Designing a minibinder for a YbjN domain-containing protein

How does a small protein grip the edge of a beta sheet? Backbone groups there need hydrogen-bond partners, nearby hydrophobic side chains favor cover, and acidic ones resist burial. This site on a YbjN domain-containing protein from Xanthomonadaceae poses all three problems.

Target sequence: MSLAMLLTALLLPPPPAPPEPPAPGDVVPALLAEAGIGYEVDGDGDYRVVFSWAQESRTQMVFVSGHTEDVAGRRIREVFSPAAQLEEALDADTANALLRDSQTRKLGAWELAGDVLYYVIKLPEPLDAPLLELALSIAAETADDREIVFSGELDAL

Starting binder, 86 residues: MHFGKNGKLKVKFRPETGRVIAASEEDIKEFQKELDKYLEENVPPLQEGMTLKEFKKYLKDPKNEKEYVKIYEEFGKVYEEKLKNQ

Here is the predicted structure of the unmutated complex.
């Protein structure tokens, strides 16, 4: 190992780990197949599904997380749909409106992850196909409505 | 209702709401192209000169959308049969 390679390693952060693919034998593919829903695995390892409506030409992406989080021995699966790319922080009135909207929902809430606004539903496992499809539909439809509302002020996704 | 070659899932279509679910935008675009063609060939207002854009705007009203659910159901059957024979 050259001195230059050692100094480079000390001065630069390590590269981020690549996203992990979904675990082999994960339950989501079988549930999506049972629901009759096609998907693709994206670069982050999440299951991507696309929604549209026959009377309209726009689409909305929605994702099922490729991995779960463990909360006190319970596995939590996320279903999420991006609504907008933010150019700047949300103003207080918009942020409060999103909070007020979230408290009216039975499943999910608005979340910011970095500079992207998502609608996020968090489900304890086990899941069944009807529940997974319902969550996908709620997330996509909710995110799509806010994408329309905010497209003039935020970058729509 | 599910559309795909030899029973494989390509598009899930819900005629009662018009909802379309697929793995990719390409699959949705292909589905939409076939639906639009079917509508132009089989829907009397479109055969009589209404534009597809006007018709789809008309369908956004829930009262009007319900009236045409049967046509979407019929398209679903025709499209599924067409894909099975490819």
């Amino acid at each position: 190992m050259s001195l230059a390679m050692l100094l480079t390693a000390l001065l630069l952060p390590p590269p981020p780990a690549p996203p992990e693919p979904p675990a082999p034998g994960d339950v989501v593919p079988a549930l999506l197949a049972e629901a009759g829903i096609g998907y693709e695995v994206d670069g982050d390892g999440d299951y991507r599904v696309v929604f549209s409506w026959a009377q309209e030409s726009r689409t909305q992406m929605v994702f099922v997380s490729g991995h779960t989080e463990d909360v006190a021995g319970r596995r939590i699966r996320e279903v999420f749909s991006p609504a907008a790319q933010l150019e700047e922080a949300l103003d207080a009135d918009t942020a409060n409106a999103l909070l007020r909207d979230s408290q009216t929902r039975k499943l999910g809430a608005w979340e910011l992850a970095g500079d992207v606004l998502y609608y996020v539903i968090k489900l304890p496992e086990p899941l069944d196909a009807p529940l997974l499809e319902l969550a996908l539909s709620i997330a996509a439809e909710t995110a799509d409505d806010r994408e329309i509302v905010f497209s003039g002020e935020l970058d729509a996704l | 209702m599910h559309f795909g070659k030899n029973g494989k899932l390509k598009v899930k279509f819900r005629p009662e709401t018009g909802r379309v679910i697929a793995a990719s935008e390409e699959d949705i675009k292909e589905f939409q192209k076939e639906l639009d063609k079917y509508l132009e060939e089989n829907v009397p207002p479109l055969q009589e000169g209404m534009t597809l854009k006007e018709f789809k705007k008309y369908l956004k009203d829930p009262k009007n959308e319900k009236e045409y659910v049967k046509i979407y159901e019929e398209f679903g059957k025709v499209y599924e049969e067409k894909l099975k024979n490819q």

All structures and binding outcomes here come from computation rather than experiment. At the start, the binder's third strand pairs with the backbone of target V50, S52 and A54. Each variant mutates the baseline, meaning the best binder so far, and is compared with it.

Q: Does binding survive H to I at position 2 and I to V at position 21 intact?

A: Yes, and it is predicted to improve. On the binder's first strand, I2 rests against target G36, which histidine only grazed, perhaps giving that loop better nonpolar cover. Binder V21, though smaller, keeps the hydrophobic contacts with target I37 and F51. Neither mutation is tested alone, and both enter the baseline.

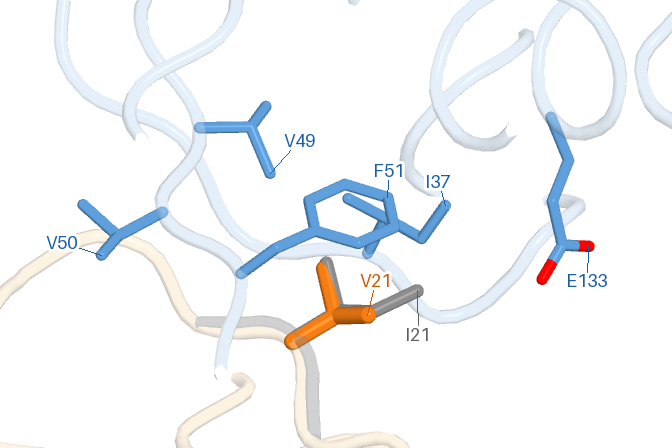
I to V at position 21 near target I37 and F51, with the old side chain gray, the new one orange and target residues blue. Only one of the repeated predictions is pictured each time, with dashes for its possible hydrogen bonds; the description keeps to bonds found in a majority of the models.

Q: I only have budget for variants that improve binding. Does G to E at position 4, with R to K at 19 and Y to R at 68, qualify?

A: It qualifies; predicted binding goes up. On the pairing strand, K19 forms a salt bridge with target E141, where arginine reached E133. It keeps target F51 and S137 but loses W53. Binder positions 4 and 68 make little or no contact before or after, so lysine may fit better, though its effect is not isolated. All three carry forward.

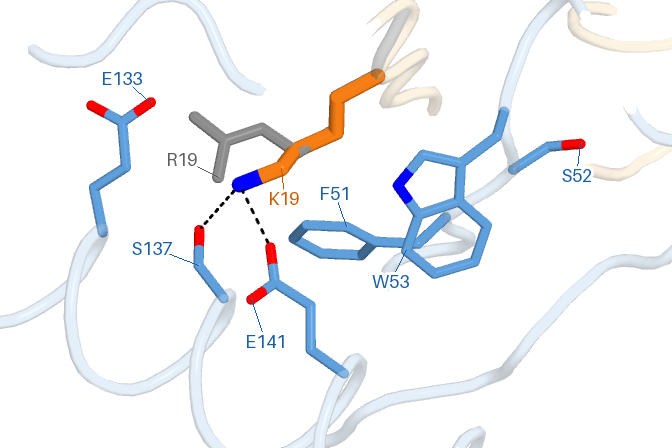
R to K at position 19, with target F51, W53, E133, S137 and E141.

Q: Would S to E at position 24 and R to V at 68 leave the binder binding any differently?

A: Yes, far more weakly in the prediction, which finds no reliable bound arrangement. Binder loop residue S24 lay just within reach of target E40, so glutamate might bring charge repulsion. Binder R68 only skimmed target Q55, but valine could destabilize the fourth helix. The baseline stays.

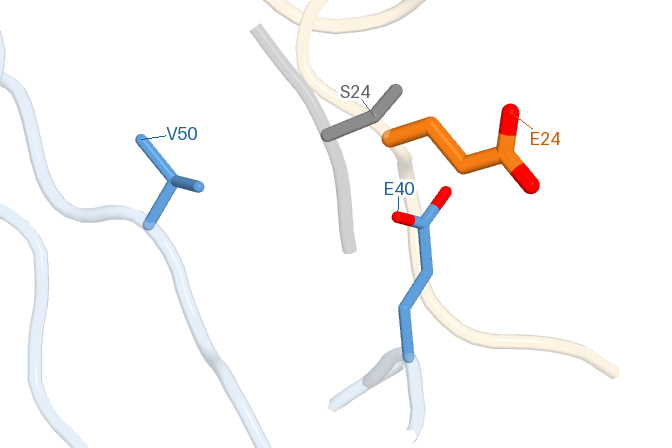
S to E at position 24, overlaid on the baseline pose near target E40 and V50.

Q: Do L to Y at position 9, K to N at 12 and A to Y at 23 improve recognition of the target?

A: No, modelled recognition worsens sharply. On the binder's second strand, Y9 loses leucine's contacts with target G36, I37 and G38, while neutral N12 bonds to the target backbone but forfeits the salt bridge to E133. Binder Y23 adds contact with target E40, apparently too little to compensate.

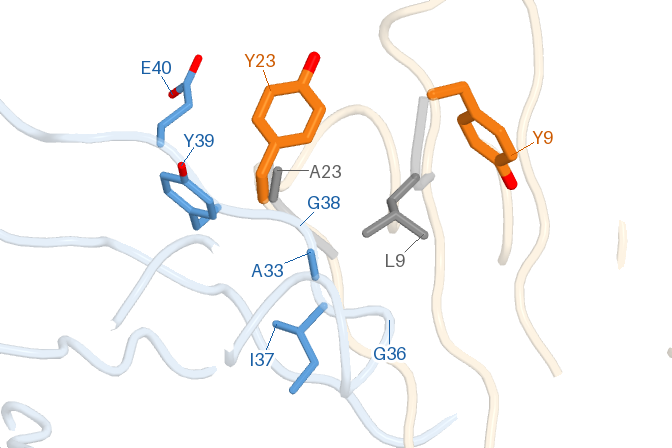
A to Y at position 23 and L to Y at 9, beside target G36 through E40.

Q: True or false: I to H at position 2, K to A at 60 and Y to F at 72 would boost affinity.

A: False; computed affinity falls steeply. Binder H2 lets go of target G36, A60 in the third helix loses the salt bridge to target E56, and F72 in the fourth, lacking a hydroxyl, loses the hydrogen bond to target Q55. The binder also shifts position, and any of these changes could contribute.

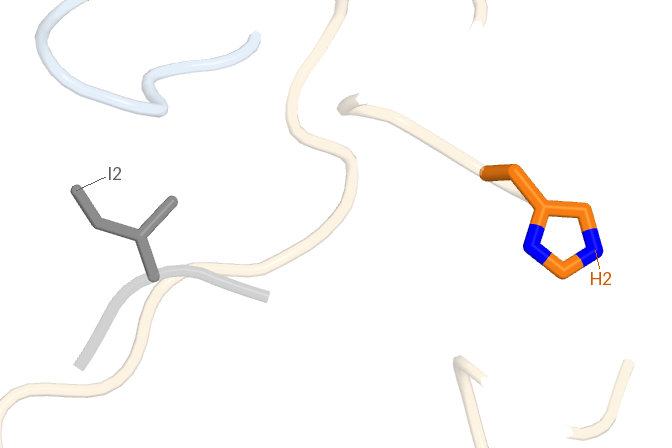
I to H at position 2, with the old binder overlaid on the new pose.

Q: Do K to H at position 19, V to F at 20 and Y to H at 72 reduce binding?

A: Yes, predicted binding drops greatly, and no convincing complex emerges. Histidine is a shorter, mostly neutral substitute for the lysine that reached target E141, and phenylalanine may crowd valine's place against target S52 and A54. Binder Y72's bond to target Q55 is also at risk.

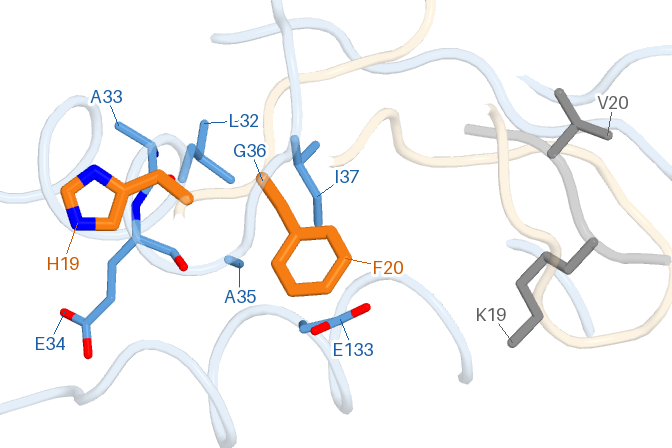
V to F at position 20 and K to H at 19, overlaid on the baseline pose, with target A35, I37 and E133.

Q: Does binding survive R to D at position 14 and G to A at 76 intact?

A: Yes, it is predicted to stay about level. Binder position 14, on the second strand, loses its salt bridge to target E133, and position 76 has no lasting contact either way. That bridge seems dispensable, perhaps because binder K12 also pairs with E133. Neither mutation is kept.

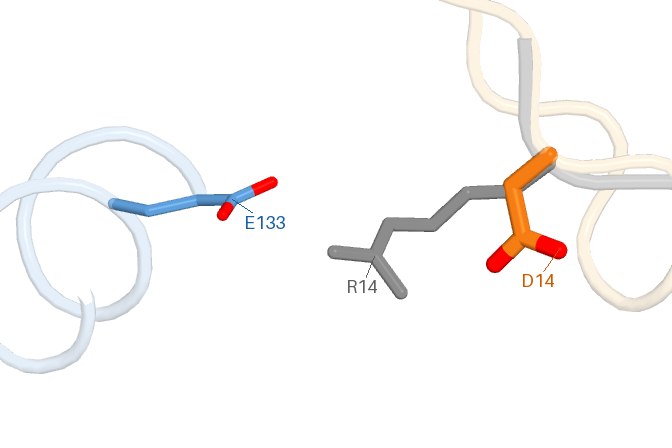
R to D at position 14, with target E133.

Q: On my budget for improvements only, does A to Q at position 22, with K to R at 56 and K to A at 60, qualify?

A: It doesn't; expected binding goes far down, with no dependable structure to explain why. Binder A22 paired with the backbone of target V50, where glutamine might fit poorly. Binder K56 lay against target Q55, and alanine at 60 cannot keep the salt bridge to target E56.

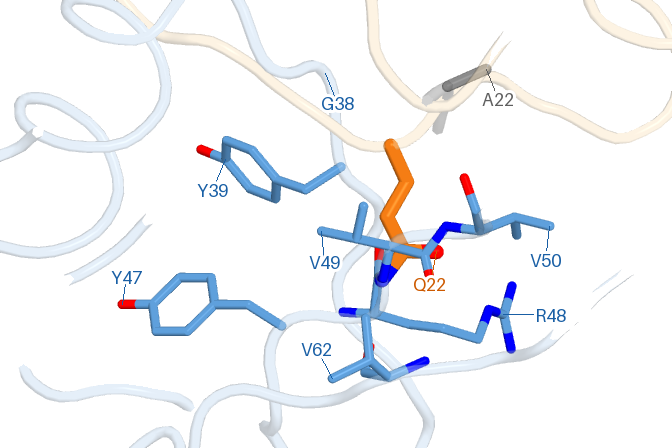
A to Q at position 22, overlaid on the baseline pose near target Y39, V49 and V50.

Q: Would R to H at position 14 and I to F at 28 make the binder bind any differently?

A: No, essentially no differently, as modelled. Again the bridge from position 14 to target E133 goes. In the binder's first helix, F28 still meets target S52 and T59 but loses V50. Contacts elsewhere come and go, perhaps balancing out, and the baseline stands.

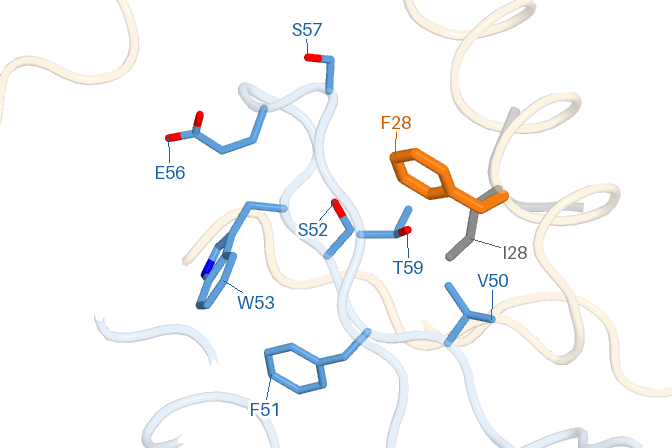
I to F at position 28, with target V50, S52 and T59.

Q: Do G to D at position 18, K to L at 19 and L to F at 35 confer improved recognition?

A: No, predicted recognition worsens. Binder D18 keeps its backbone pairing and adds hydrogen bonds to target A54 and Q55, while binder F35 stays against A54. Leucine at 19 covers target F51 and W53 but cannot bond to S137 or E141, a plausible cost.

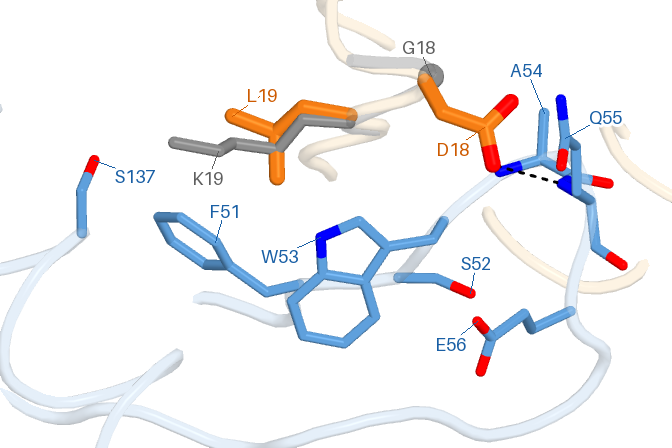
G to D at position 18 and K to L at 19, with target F51 through E56 and S137.

Q: True or false: F to I at position 13, G to T at 18 and Y to W at 72 would raise affinity.

A: False; predicted affinity goes far down. Binder positions 13 and 72 both lose contact with target A54, and binder T17 and position 72 lose hydrogen bonds to target Q55. Backbone pairing at 18 persists, but the bulkier threonine and tryptophan may spoil the fit around this target loop.

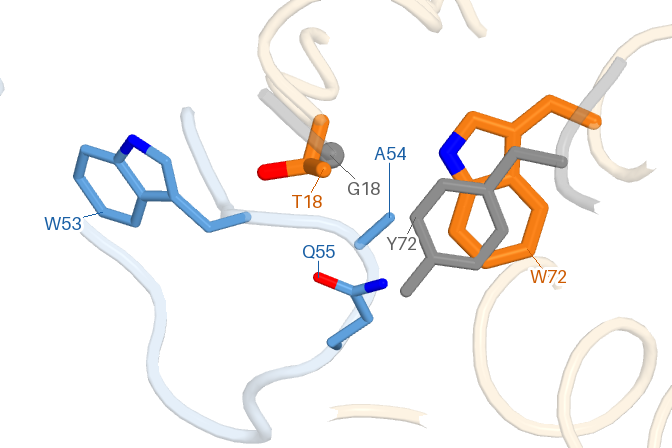
G to T at position 18 and Y to W at 72, with target W53, A54 and Q55.

Q: Do V to I at position 21, S to T at 24 and I to A at 28 reduce binding?

A: No, they increase computed binding. Binder I21 offers more hydrophobic surface to the same target residues, I37 and F51, and T24, with its extra methyl group, settles against target E40. Binder A28 largely withdraws from target V50, S52 and T59, suggesting that bulk there is unnecessary. The credit cannot be divided, and all three join the baseline.

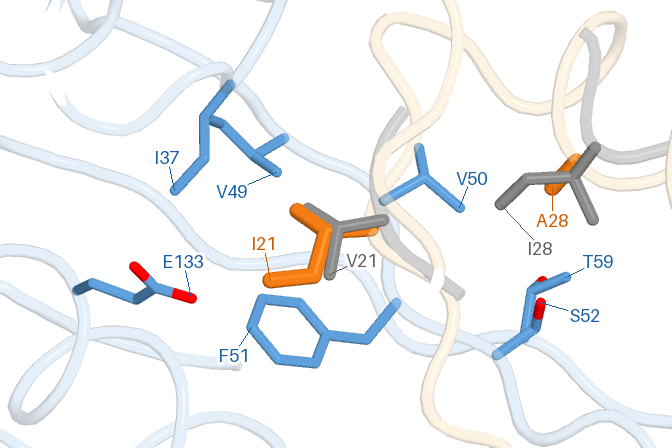
V to I at position 21 and I to A at 28, with target I37, V50, F51, S52 and T59.

Q: Does binding come through V to E at position 20 and Q to S at 32 intact?

A: No, it is predicted to weaken greatly. Binder E20 adds a hydrogen bond to target S52, but may pay for partly burying a charge. In the first helix, the short S32 loses glutamine's hydrogen bond to the backbone of target A54. Binder K19 also loses target F51 and S137.

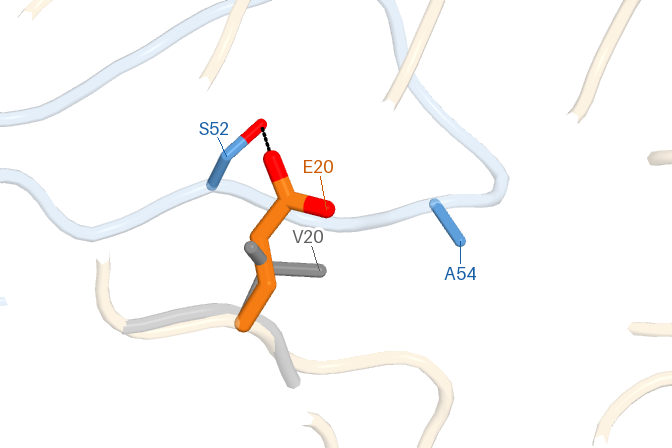
V to E at position 20, with target S52 and A54.

Q: I can still afford only improvements. Does K to Y at position 12, with T to V at 24 and K to Q at 56, qualify?

A: It doesn't; predicted binding plunges, and the binder's placement becomes uncertain. Binder K12 linked the backbone of target A35 with the charge of E133, and tyrosine cannot supply that salt bridge. Changes to the binder residues facing target E40 and Q55 may also matter.

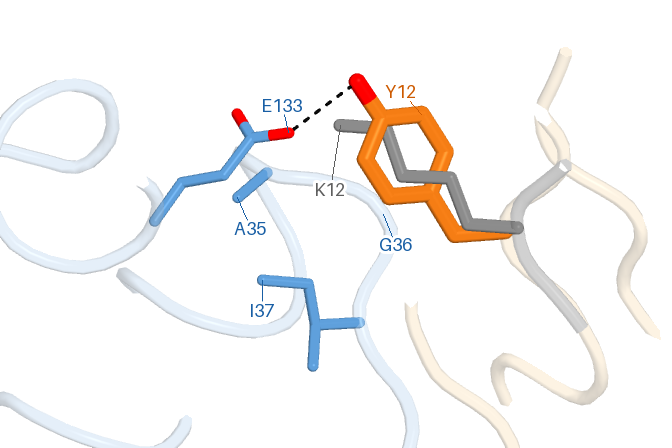
K to Y at position 12, with target A35, G36, I37 and E133.

Q: True or false: K to F at position 19, A to F at 22 and A to S at 23 would boost affinity.

A: False; modelled affinity goes down. Binder F19 keeps only target W53, losing F51, S137 and E141. Binder F22 adds contact with target V50 and S52, and S23 stays against target G38 and Y39, so the lost lysine is the likeliest cause.

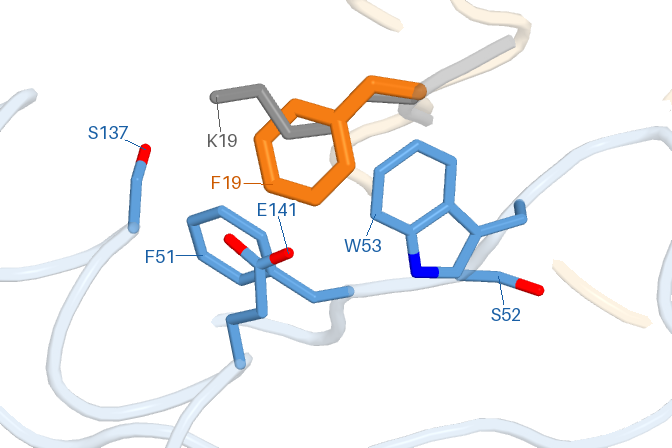
K to F at position 19, with target F51, W53, S137 and E141.

The best design overall is predicted to bind far better than the start. It carries I2, E4, K19, T24, A28 and R68, with position 21 back to isoleucine.

Final sequence: MIFEKNGKLKVKFRPETGKVIAATEEDAKEFQKELDKYLEENVPPLQEGMTLKEFKKYLKDPKNEKERVKIYEEFGKVYEEKLKNQ

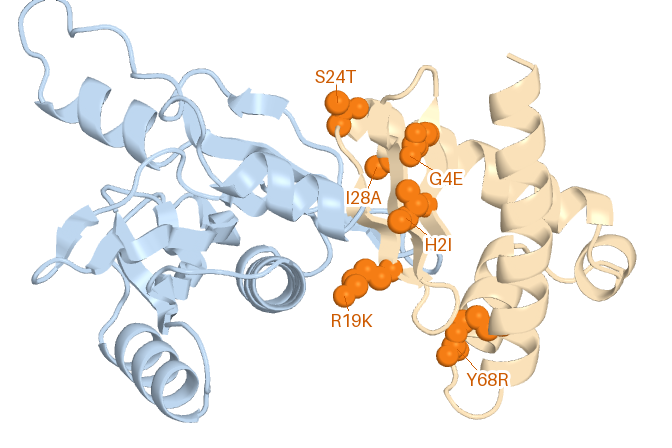
The final complex, with the target pale blue, the binder pale orange and side chains that differ from the start as orange spheres.

The predictions favor a binder strand whose positions 18, 20 and 22 pair with the backbone of target A54, S52 and V50, using compact glycine, valine and alanine. Between them, they favor lysine at 19 for target S137 and E141, and a branched hydrophobic residue at 21 for target I37 and F51. Around the strand, the preferred binder sets aliphatic I2 and L9 against target G36, positive K12 and K60 against target E133 and E56, neutral T24 against target E40, and Q32 and Y72 against the target's A54 loop.

Binder positions 14 and 28 appear tolerant. Although every mutation comes in company, the predictions argue against an uncharged residue at 12, 19 or 60, bulk or charge at 20, and an acid at 24.